Review of antibody Fv designs against a DUF2188 domain-containing protein

The target is a DUF2188 domain-containing protein from the Azotobacter group: MAKTEEYDMAIWSITFNKDGNTVKMVTESAAKPSVEEASRKVLELARREGFERRDNGGGNGAKEPALQLFERYGITLSGILKTG

The starting Fv, numbered sequentially along each chain: VH: EVQLVESGGGLVQPGGSLKLSCAASGFTFSKSIMNWVRQAPGKGLEWVARIYSKSNDYDTYYADSVKDRFTISRDDSKNTAYLQMNNLKTEDTAVYYCARFPQIGEGDSSYWGQGTLVTVSS VL: QTVVTQEPSLTVSPGGTVTLTCGSSTGDVGSDNFANWVQQKPGQAPRGLIGSTINRVSGTPARFSGSLLGGKAALTLSGVQPEDEAEYYCLLQGEDVGVFGGGTKLTVL

Backbone model:
Amino acid sequence: MAKTEEYDMAIWSITFNKDGNTVKMVTESAAKPSVEEASRKVLELARREGFERRDNGGGNGAKEPALQLFERYGITLSGILKTG
Amino acid sequence: EVQLVESGGGLVQPGGSLKLSCAASGFTFSKSIMNWVRQAPGKGLEWVARIYSKSNDYDTYYADSVKDRFTISRDDSKNTAYLQMNNLKTEDTAVYYCARFPQIGEGDSSYWGQGTLVTVSS
Amino acid sequence: QTVVTQEPSLTVSPGGTVTLTCGSSTGDVGSDNFANWVQQKPGQAPRGLIGSTINRVSGTPARFSGSLLGGKAALTLSGVQPEDEAEYYCLLQGEDVGVFGGGTKLTVL
């Protein structure tokens, strides 16, 4: 029980395809990010990095982060791996 | 060859105004996020302002130390970023750099100009 | 209000390994921000080395690597060369604003 309160944070590599290239980012999390959580992290990255939008700002109203990523930026997640 | 060339620095009295320019060449300026960073003599770097590209509605952000006094802007047709500095204070004395920070998916390139000196002194 | 903290100075022998760290007063690095690393030699403009915590800028020597370590961003130099003597700044880029650390002066001797 005390072990969970002192649980180590881990480093996760999230990979995605953008414009035909595999791109990697890292994030710190105690547990493996779900596809939804990883997709939200990549959406935040895309905003901060000023990625060019493919939907001209309109989108089709998708609520799921992975679908938003694809429709808004043409991005597809490809992996979530523990790296440290 | 990539170049970022700052200009418009100089000596100005407290309360004065100055407009800096950053002329860019050799990369796709219109897709780039542009930043101003300053360095007071003998001190470290201080981030000042950022302006996003057209695809991000030219959103702007400022350090608290310059908010409401400085305005970052850009003209993509001239490949130029600007920093309008109003109500200058002696603590604004610094070399001002314009920079393109690394952007994932844009070739992982980073560019800095050589800086322009702004001196605020009576 | 965010303060970004770096070691003020570090010393390493040529060929050695050194790790510079970059911490935030508001929480762990890597949860909702990322780090850029910038090198500056005396009398020169800054030079970007690492973006988005781990990505080497084009032209950055392979001996430089970026990572997350213990809630901080880390810059590791393996096989340090004399020309690596410089000041190293960490920029933490969060939601909308960035904050530079105070810089680490790296001495190679």

All structures here are generated by a model, and all effects on binding are predicted from them rather than measured.

The first design, VH Ile33Asp + VH Gln103His, is strongly disfavored by the calculation. In the starting Fv, VH Ile33 rests against target Glu49, and VH Gln103 grazes the same residue. The altered Fv cannot be placed reliably on the target, so there are no new contacts to inspect. An aspartate beside the target's glutamate could cause repulsion, but the two swaps are not tested separately. The starting Fv remains the incumbent, the design on which the next swaps are made.

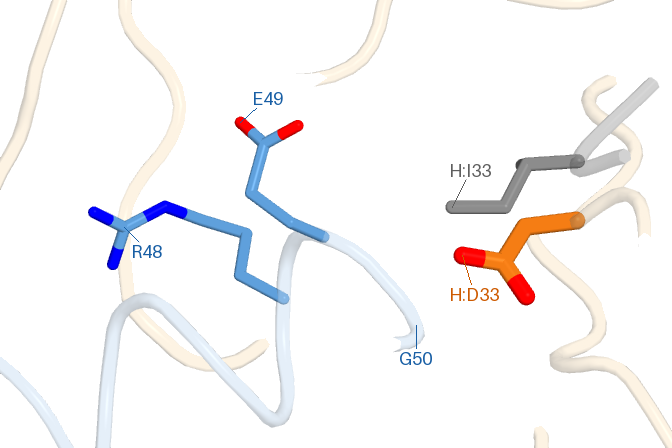
VH Ile33Asp, with the old side chain in gray, the new one in orange, and target Arg48, Glu49 and Gly50 in blue. Throughout, dashed lines are the polar contacts of just the one model drawn; the text goes by what most predictions agree on, which may be fewer bonds.

VL Gly30Glu + VL Gly94Leu leaves predicted affinity about the same. The backbone of VL Gly30 hydrogen-bonds to target Thr27 and Glu28, whereas the glutamate bonds only to Thr27. VL Leu94 gives up the glycine's faint contact with target Arg48. New hydrogen bonds from VL Ser31, Asp32 and Gly70 to target Val26, Arg48 and Glu28, respectively, may offset the losses. Neither swap is kept.

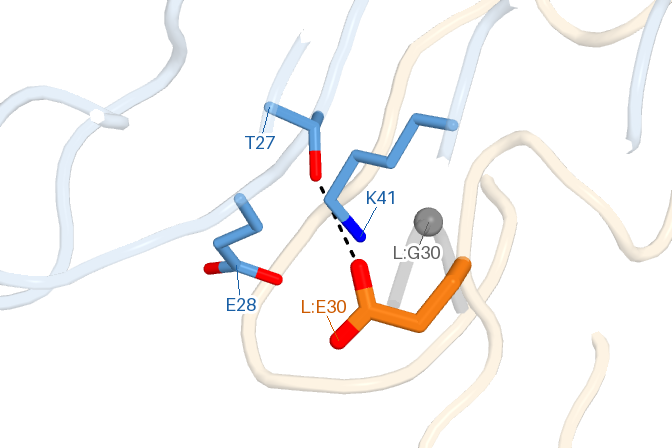
VL Gly30Glu beside target Thr27, Glu28 and Lys41.

VH Lys31Gly is expected neither to help nor to hurt. Removing this CDR-H1 side chain removes a salt bridge to target Glu52, and the glycine makes no lasting contact. The bridge apparently contributes little, as is common when water competes for both charges. The incumbent keeps its lysine.

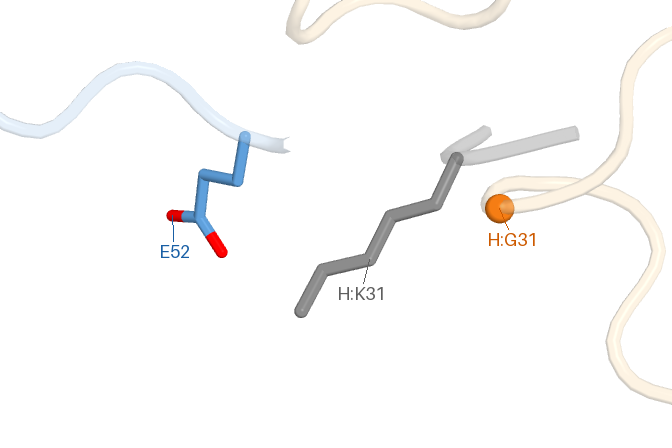
VH Lys31Gly with target Glu52.

With VH Glu106Trp, the design is level with the incumbent by the score. The CDR-H3 glutamate only brushes target Lys18, while the tryptophan hydrogen-bonds to the backbone of target Glu49. The large ring gains no steady packing, which may be why the added bond makes no clear difference. The swap is set aside.

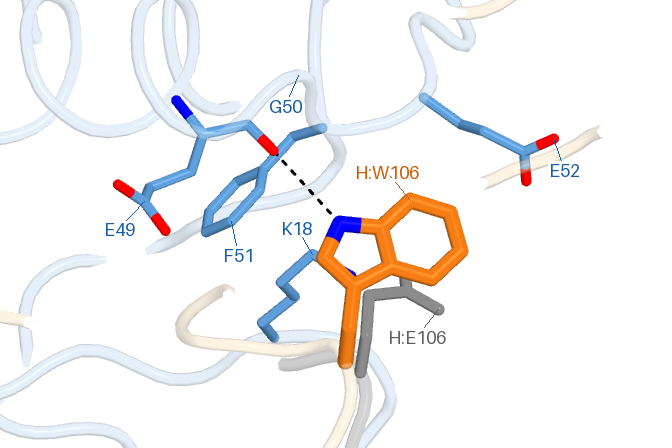
VH Glu106Trp with target Lys18 and the stretch from Glu49 to Glu52.

The calculation shows no real preference for VL Ser31Asn. The serine's backbone hydrogen bond to target Lys41 gives way to glancing contacts with target Glu28, Lys41 and Glu44, and VL Gly30 loses its bond to target Thr27. However, VL Asp28 no longer sits close to the like charge of target Glu28, so reduced repulsion may balance the lost bonds. Serine stays.

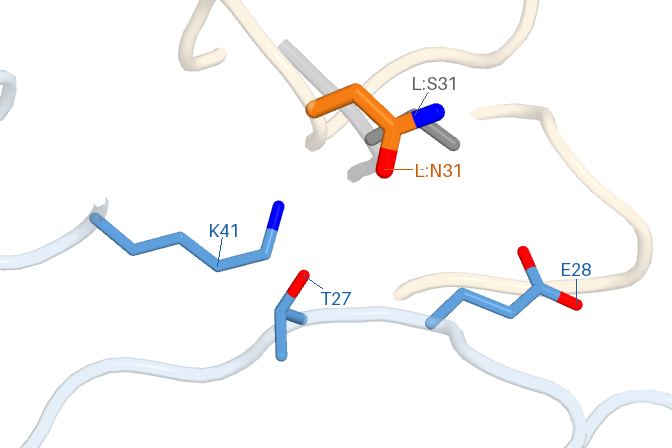
VL Ser31Asn near target Thr27, Glu28 and Lys41.

VH Ile104Leu + VL Ile54Asn is predicted to leave binding essentially unchanged. Like the isoleucine, VH Leu104 lies against target Val23, Leu45, Glu49 and Phe51 and bonds to Glu49 through its backbone, suggesting that this largely hydrophobic patch accepts either shape. VL Asn54 keeps the contact with target Val26 but loses the one with Lys24. Both isoleucines are retained.

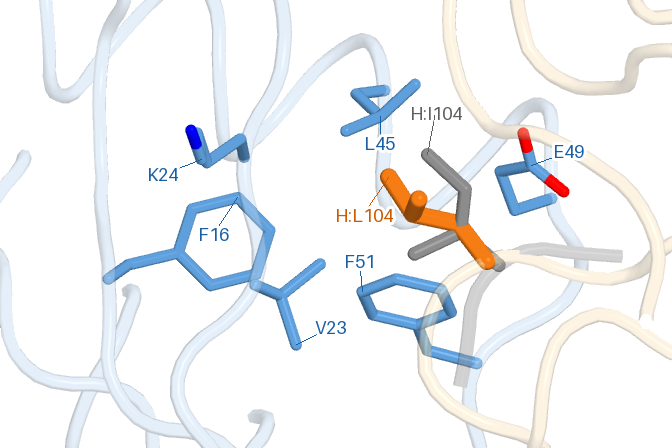
VH Ile104Leu among target Phe16, Val23, Lys24, Leu45, Glu49 and Phe51.

VL Asn55Tyr is predicted to strengthen binding. The CDR-L2 asparagine hardly reaches target Lys24, a strand residue, whereas the tyrosine packs against it and hydrogen-bonds to its backbone. Tyrosine probably suits the site because it has a longer reach and pairs a polar tip with a ring that can lie along the hydrocarbon part of a lysine. This design becomes the incumbent.

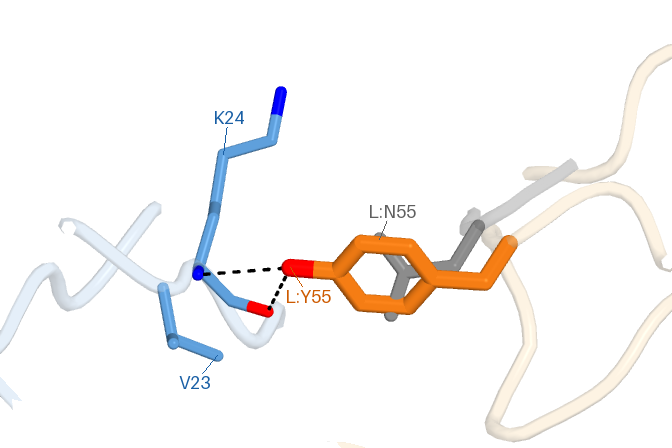
VL Asn55Tyr beside target Val23 and Lys24.

For VH Asn56Tyr + VH Gly105Leu, predicted affinity is higher. In CDR-H2, Asn56 packs only against target Gly50. The tyrosine spreads across target Arg47, Gly50, Phe51 and Arg53, where a helix runs into a loop, and hydrogen-bonds to target Tyr73 and the backbones of Ala46 and Phe51. In CDR-H3, Gly105 skims target Lys18, while the leucine settles against target Lys18, Asn21, Val23 and Phe51.

Nearby, VH Gln103 gains a bond to the backbone of target Glu49, while VH Ile33 loses its packing on that residue and VH Tyr52 loses contacts with target Arg48 and Gly50. Both larger side chains plausibly bury surface that was left open, though their contributions cannot be separated. Both are carried forward with VL Tyr55.

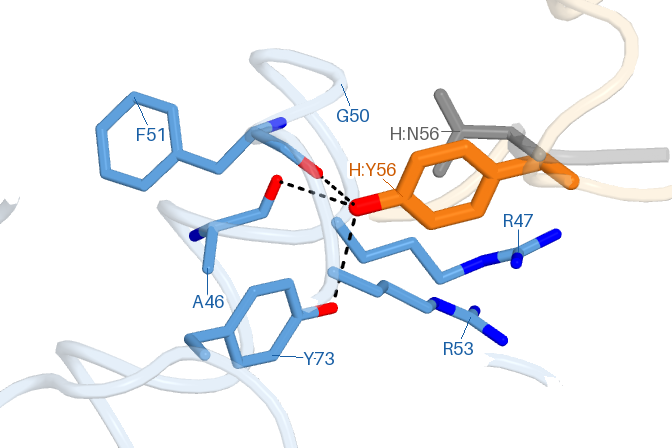
VH Asn56Tyr with target Ala46, Arg47, Gly50, Phe51, Arg53 and Tyr73.

VL Ser52Glu is expected to hurt binding severely. In the incumbent, this CDR-L2 serine hydrogen-bonds to Arg48 and Glu49 on the target helix. The glutamate finds no stable partner and the Fv shifts, costing VH Ile104 its bond to target Glu49 and VH Leu105 its packing on target Lys18 and Asn21. A longer, negative side chain probably fits poorly so close to the target's own glutamate. The swap is dropped.

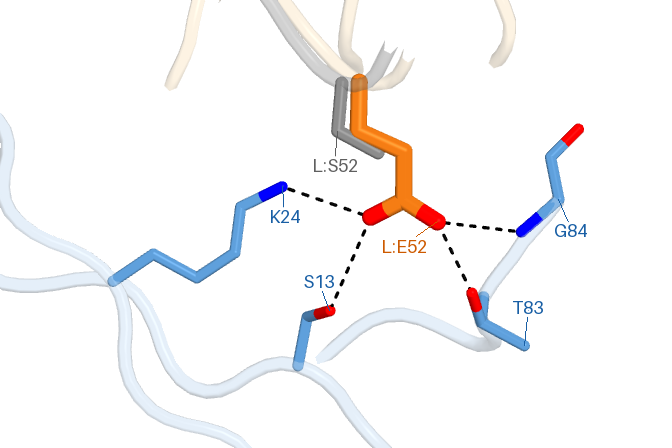
VL Ser52Glu, with the old binder laid onto the new pose and target Ser13, Lys24, Thr83 and Gly84 drawn.

The design with VH Tyr56Pro + VL Phe34Tyr is inferior by the score. Proline has neither the reach nor the hydroxyl of VH Tyr56, and reduces its broad network to a light touch on target Arg47. VL Phe34 lies against target Met25, Leu45 and Arg48, but the more polar tyrosine retains only Arg48. The lost VH network is a plausible cause, although either swap could contribute. The incumbent stands.

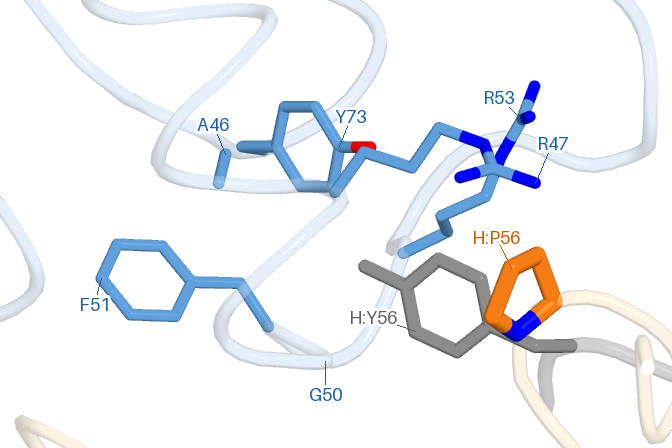
VH Tyr56Pro with target Ala46, Arg47, Gly50, Phe51, Arg53 and Tyr73.

VL Val97Tyr + VL Gly98Asp makes little difference to predicted affinity. Neither CDR-L3 position holds a contact with the target before or after. Elsewhere, VH Tyr56 loses its bond to target Ala46 and its packing on Phe51, and VH Leu105 leaves target Asn21, apparently at little net cost. The pair is not adopted.

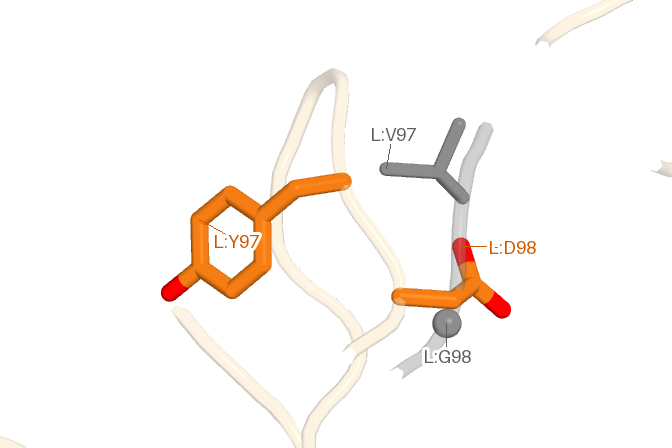
VL Val97Tyr + VL Gly98Asp, with no target residue close enough to draw.

VL Gly30Thr is predicted to weaken binding. The glycine's backbone bond to target Thr27 disappears, and the threonine merely grazes target Glu28. VL Asp32 and Asp96 gain salt bridges to target Lys41 and Arg48, but VH Asp59 and Tyr61 lose their polar contacts with target Arg47, and VL Tyr55 stops packing against target Lys24. Glutamate was tolerated here in an earlier pair, so size alone is an unlikely cause. Threonine's branching next to the backbone may instead disturb the loop's hold on target Thr27. Glycine stays.

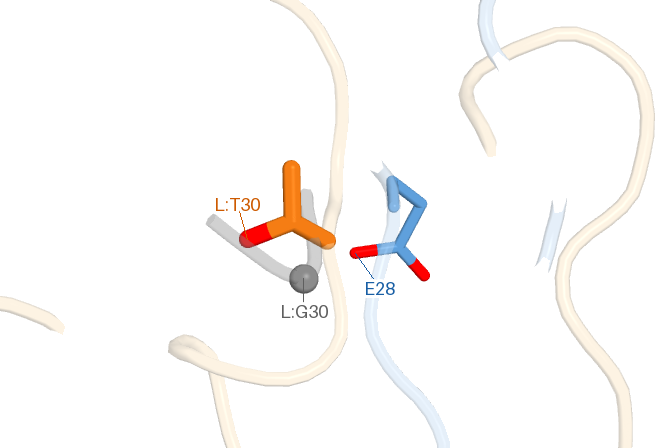
VL Gly30Thr beside target Glu28.

VL Ser31Asn + VL Phe34Leu is neither favored nor disfavored by the calculation. This time VL Asn31 preserves the backbone bond to target Lys41. The smaller VL Leu34 keeps target Leu45 but loses Met25 and Arg48, while VH Ile33 gains packing on target Glu49 and Gly50. An aromatic ring thus seems dispensable at VL position 34, at least in this pairing. The incumbent is unchanged.

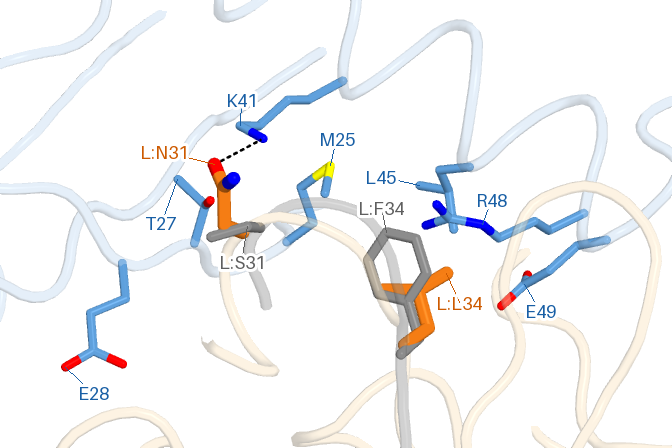
VL Ser31Asn + VL Phe34Leu with target Met25, Thr27, Glu28, Lys41, Leu45, Arg48 and Glu49.

After VL Asp28Ala, predicted affinity is much as before. The swap removes a negative charge near target Glu28 and leaves only a marginal contact with that residue. The repulsion may be too well screened by water for its removal to matter. The aspartate remains.

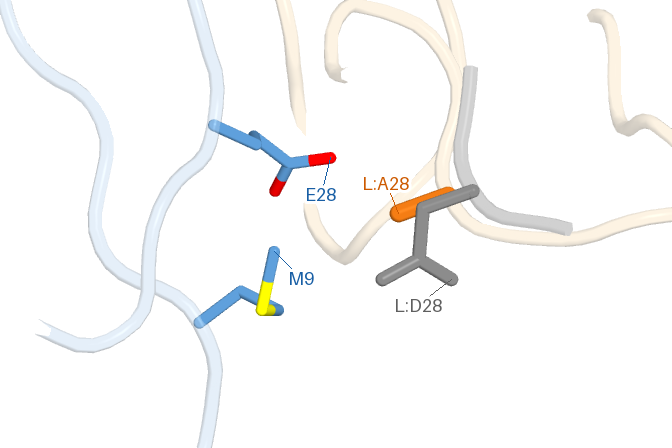
VL Asp28Ala near target Met9 and Glu28.

The calculation disfavors VH Tyr52Gln. In the incumbent, this CDR-H2 tyrosine leans on target Arg47, and glutamine replaces that packing with a hydrogen bond to the arginine's backbone. VH Ile33 and VL Gln93 also pick up contacts with target Glu49 and Arg48, respectively. A broad ring against the arginine seems to be worth more than these gains, and the tyrosine is kept.

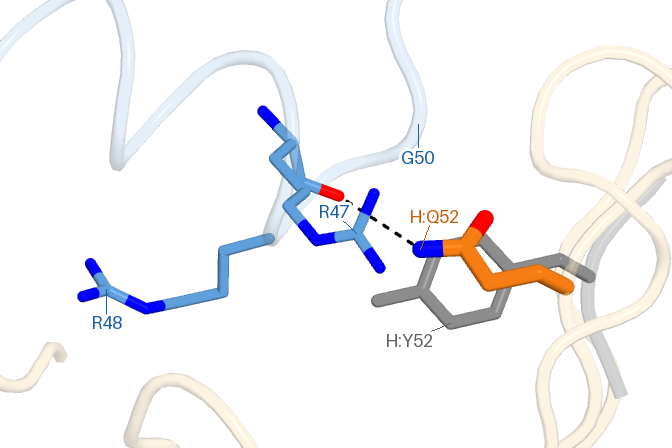
VH Tyr52Gln beside target Arg47, Arg48 and Gly50.

VH Pro102Asn roughly ties with the incumbent by the score. Both residues make only passing contact with target Glu49, and the rest of the interface is undisturbed, suggesting that this CDR-H3 position has little direct role. Proline is retained.

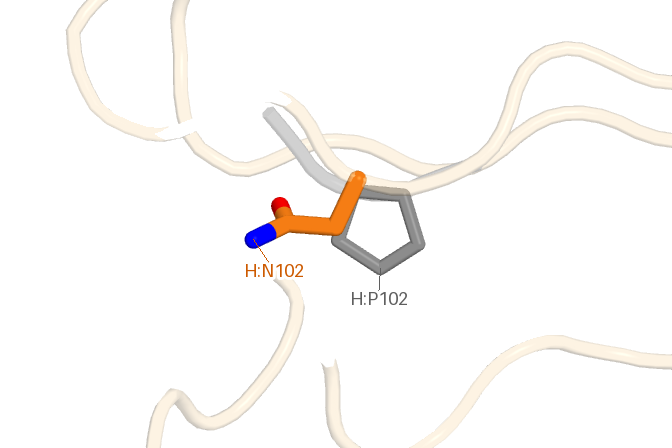
VH Pro102Asn, with no target residue near enough to show.

VH Asp108Leu is favored by the calculation. Neither the aspartate nor the leucine at this CDR-H3 position has a persistent contact with the target, so the contacts do not explain the result. The swap joins the incumbent.

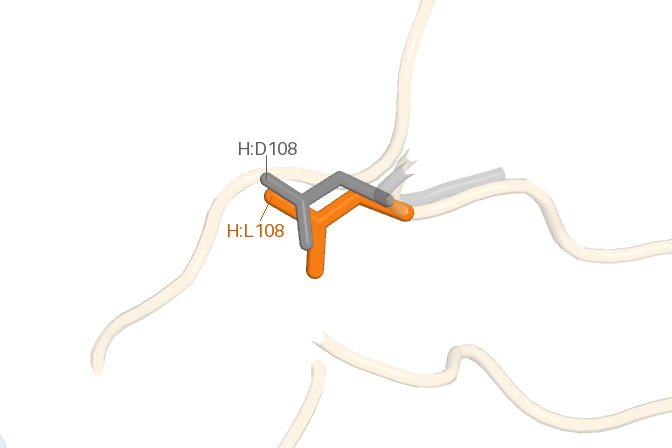
VH Asp108Leu, with no target residue within drawing range.

The best design overall carries VH Asn56Tyr + VH Gly105Leu + VH Asp108Leu + VL Asn55Tyr. Its predicted affinity is far higher than that of the starting Fv, and its interface is modelled with moderate confidence.

Its sequence is: VH: EVQLVESGGGLVQPGGSLKLSCAASGFTFSKSIMNWVRQAPGKGLEWVARIYSKSYDYDTYYADSVKDRFTISRDDSKNTAYLQMNNLKTEDTAVYYCARFPQILEGLSSYWGQGTLVTVSS VL: QTVVTQEPSLTVSPGGTVTLTCGSSTGDVGSDNFANWVQQKPGQAPRGLIGSTIYRVSGTPARFSGSLLGGKAALTLSGVQPEDEAEYYCLLQGEDVGVFGGGTKLTVL

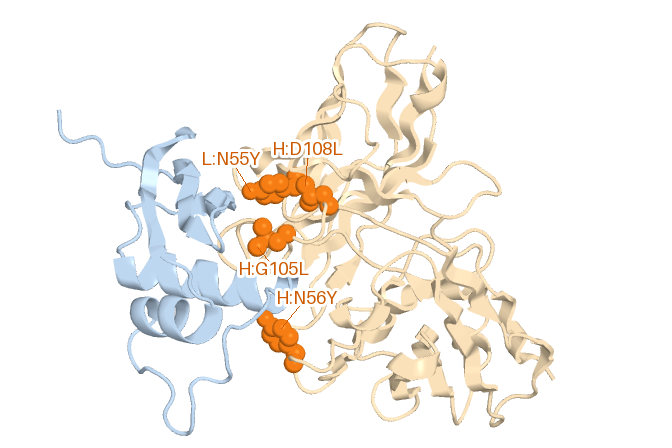
The whole final complex, with the target in pale blue, the binder in pale orange and the side chains that differ from the start as orange spheres.

The predictions favor a binder that covers the end of the target's helix and the adjoining loop with aromatic side chains. VH Tyr52 and Tyr56 both lie against target Arg47, which also forms a salt bridge with VH Asp59 and a hydrogen bond with VH Tyr61, and VH Tyr56 reaches on to target Phe51, Arg53 and Tyr73. The patch around target Val23, Leu45 and Phe51 suits aliphatic residues: isoleucine or leucine at VH 104, and leucine at VH 105, whose benefit is seen only together with VH Tyr56. Leucine is also preferred to aspartate at VH 108, for reasons unknown.

Along the target's strands, the predictions favor tyrosine at VL 55 against target Lys24, with VL Thr53, Ile54 and Leu68 covering target Val26. They also favor keeping a small hydrogen-bonding residue at VL 52, a nonpolar one at VL 34 against target Leu45, and a residue at VL 30 that preserves a bond to target Thr27.

The swaps to avoid are glutamate at VL 52, threonine at VL 30 and glutamine at VH 52, along with the pairs VH Ile33Asp + VH Gln103His and VH Tyr56Pro + VL Phe34Tyr. Both of the largest predicted losses put an acid at a position that contacts target Glu49. By contrast, removing the charge at VH 31 or VL 28 changes little, and the computed gains that contacts can explain combine added packing with hydrogen bonds to the target's backbone.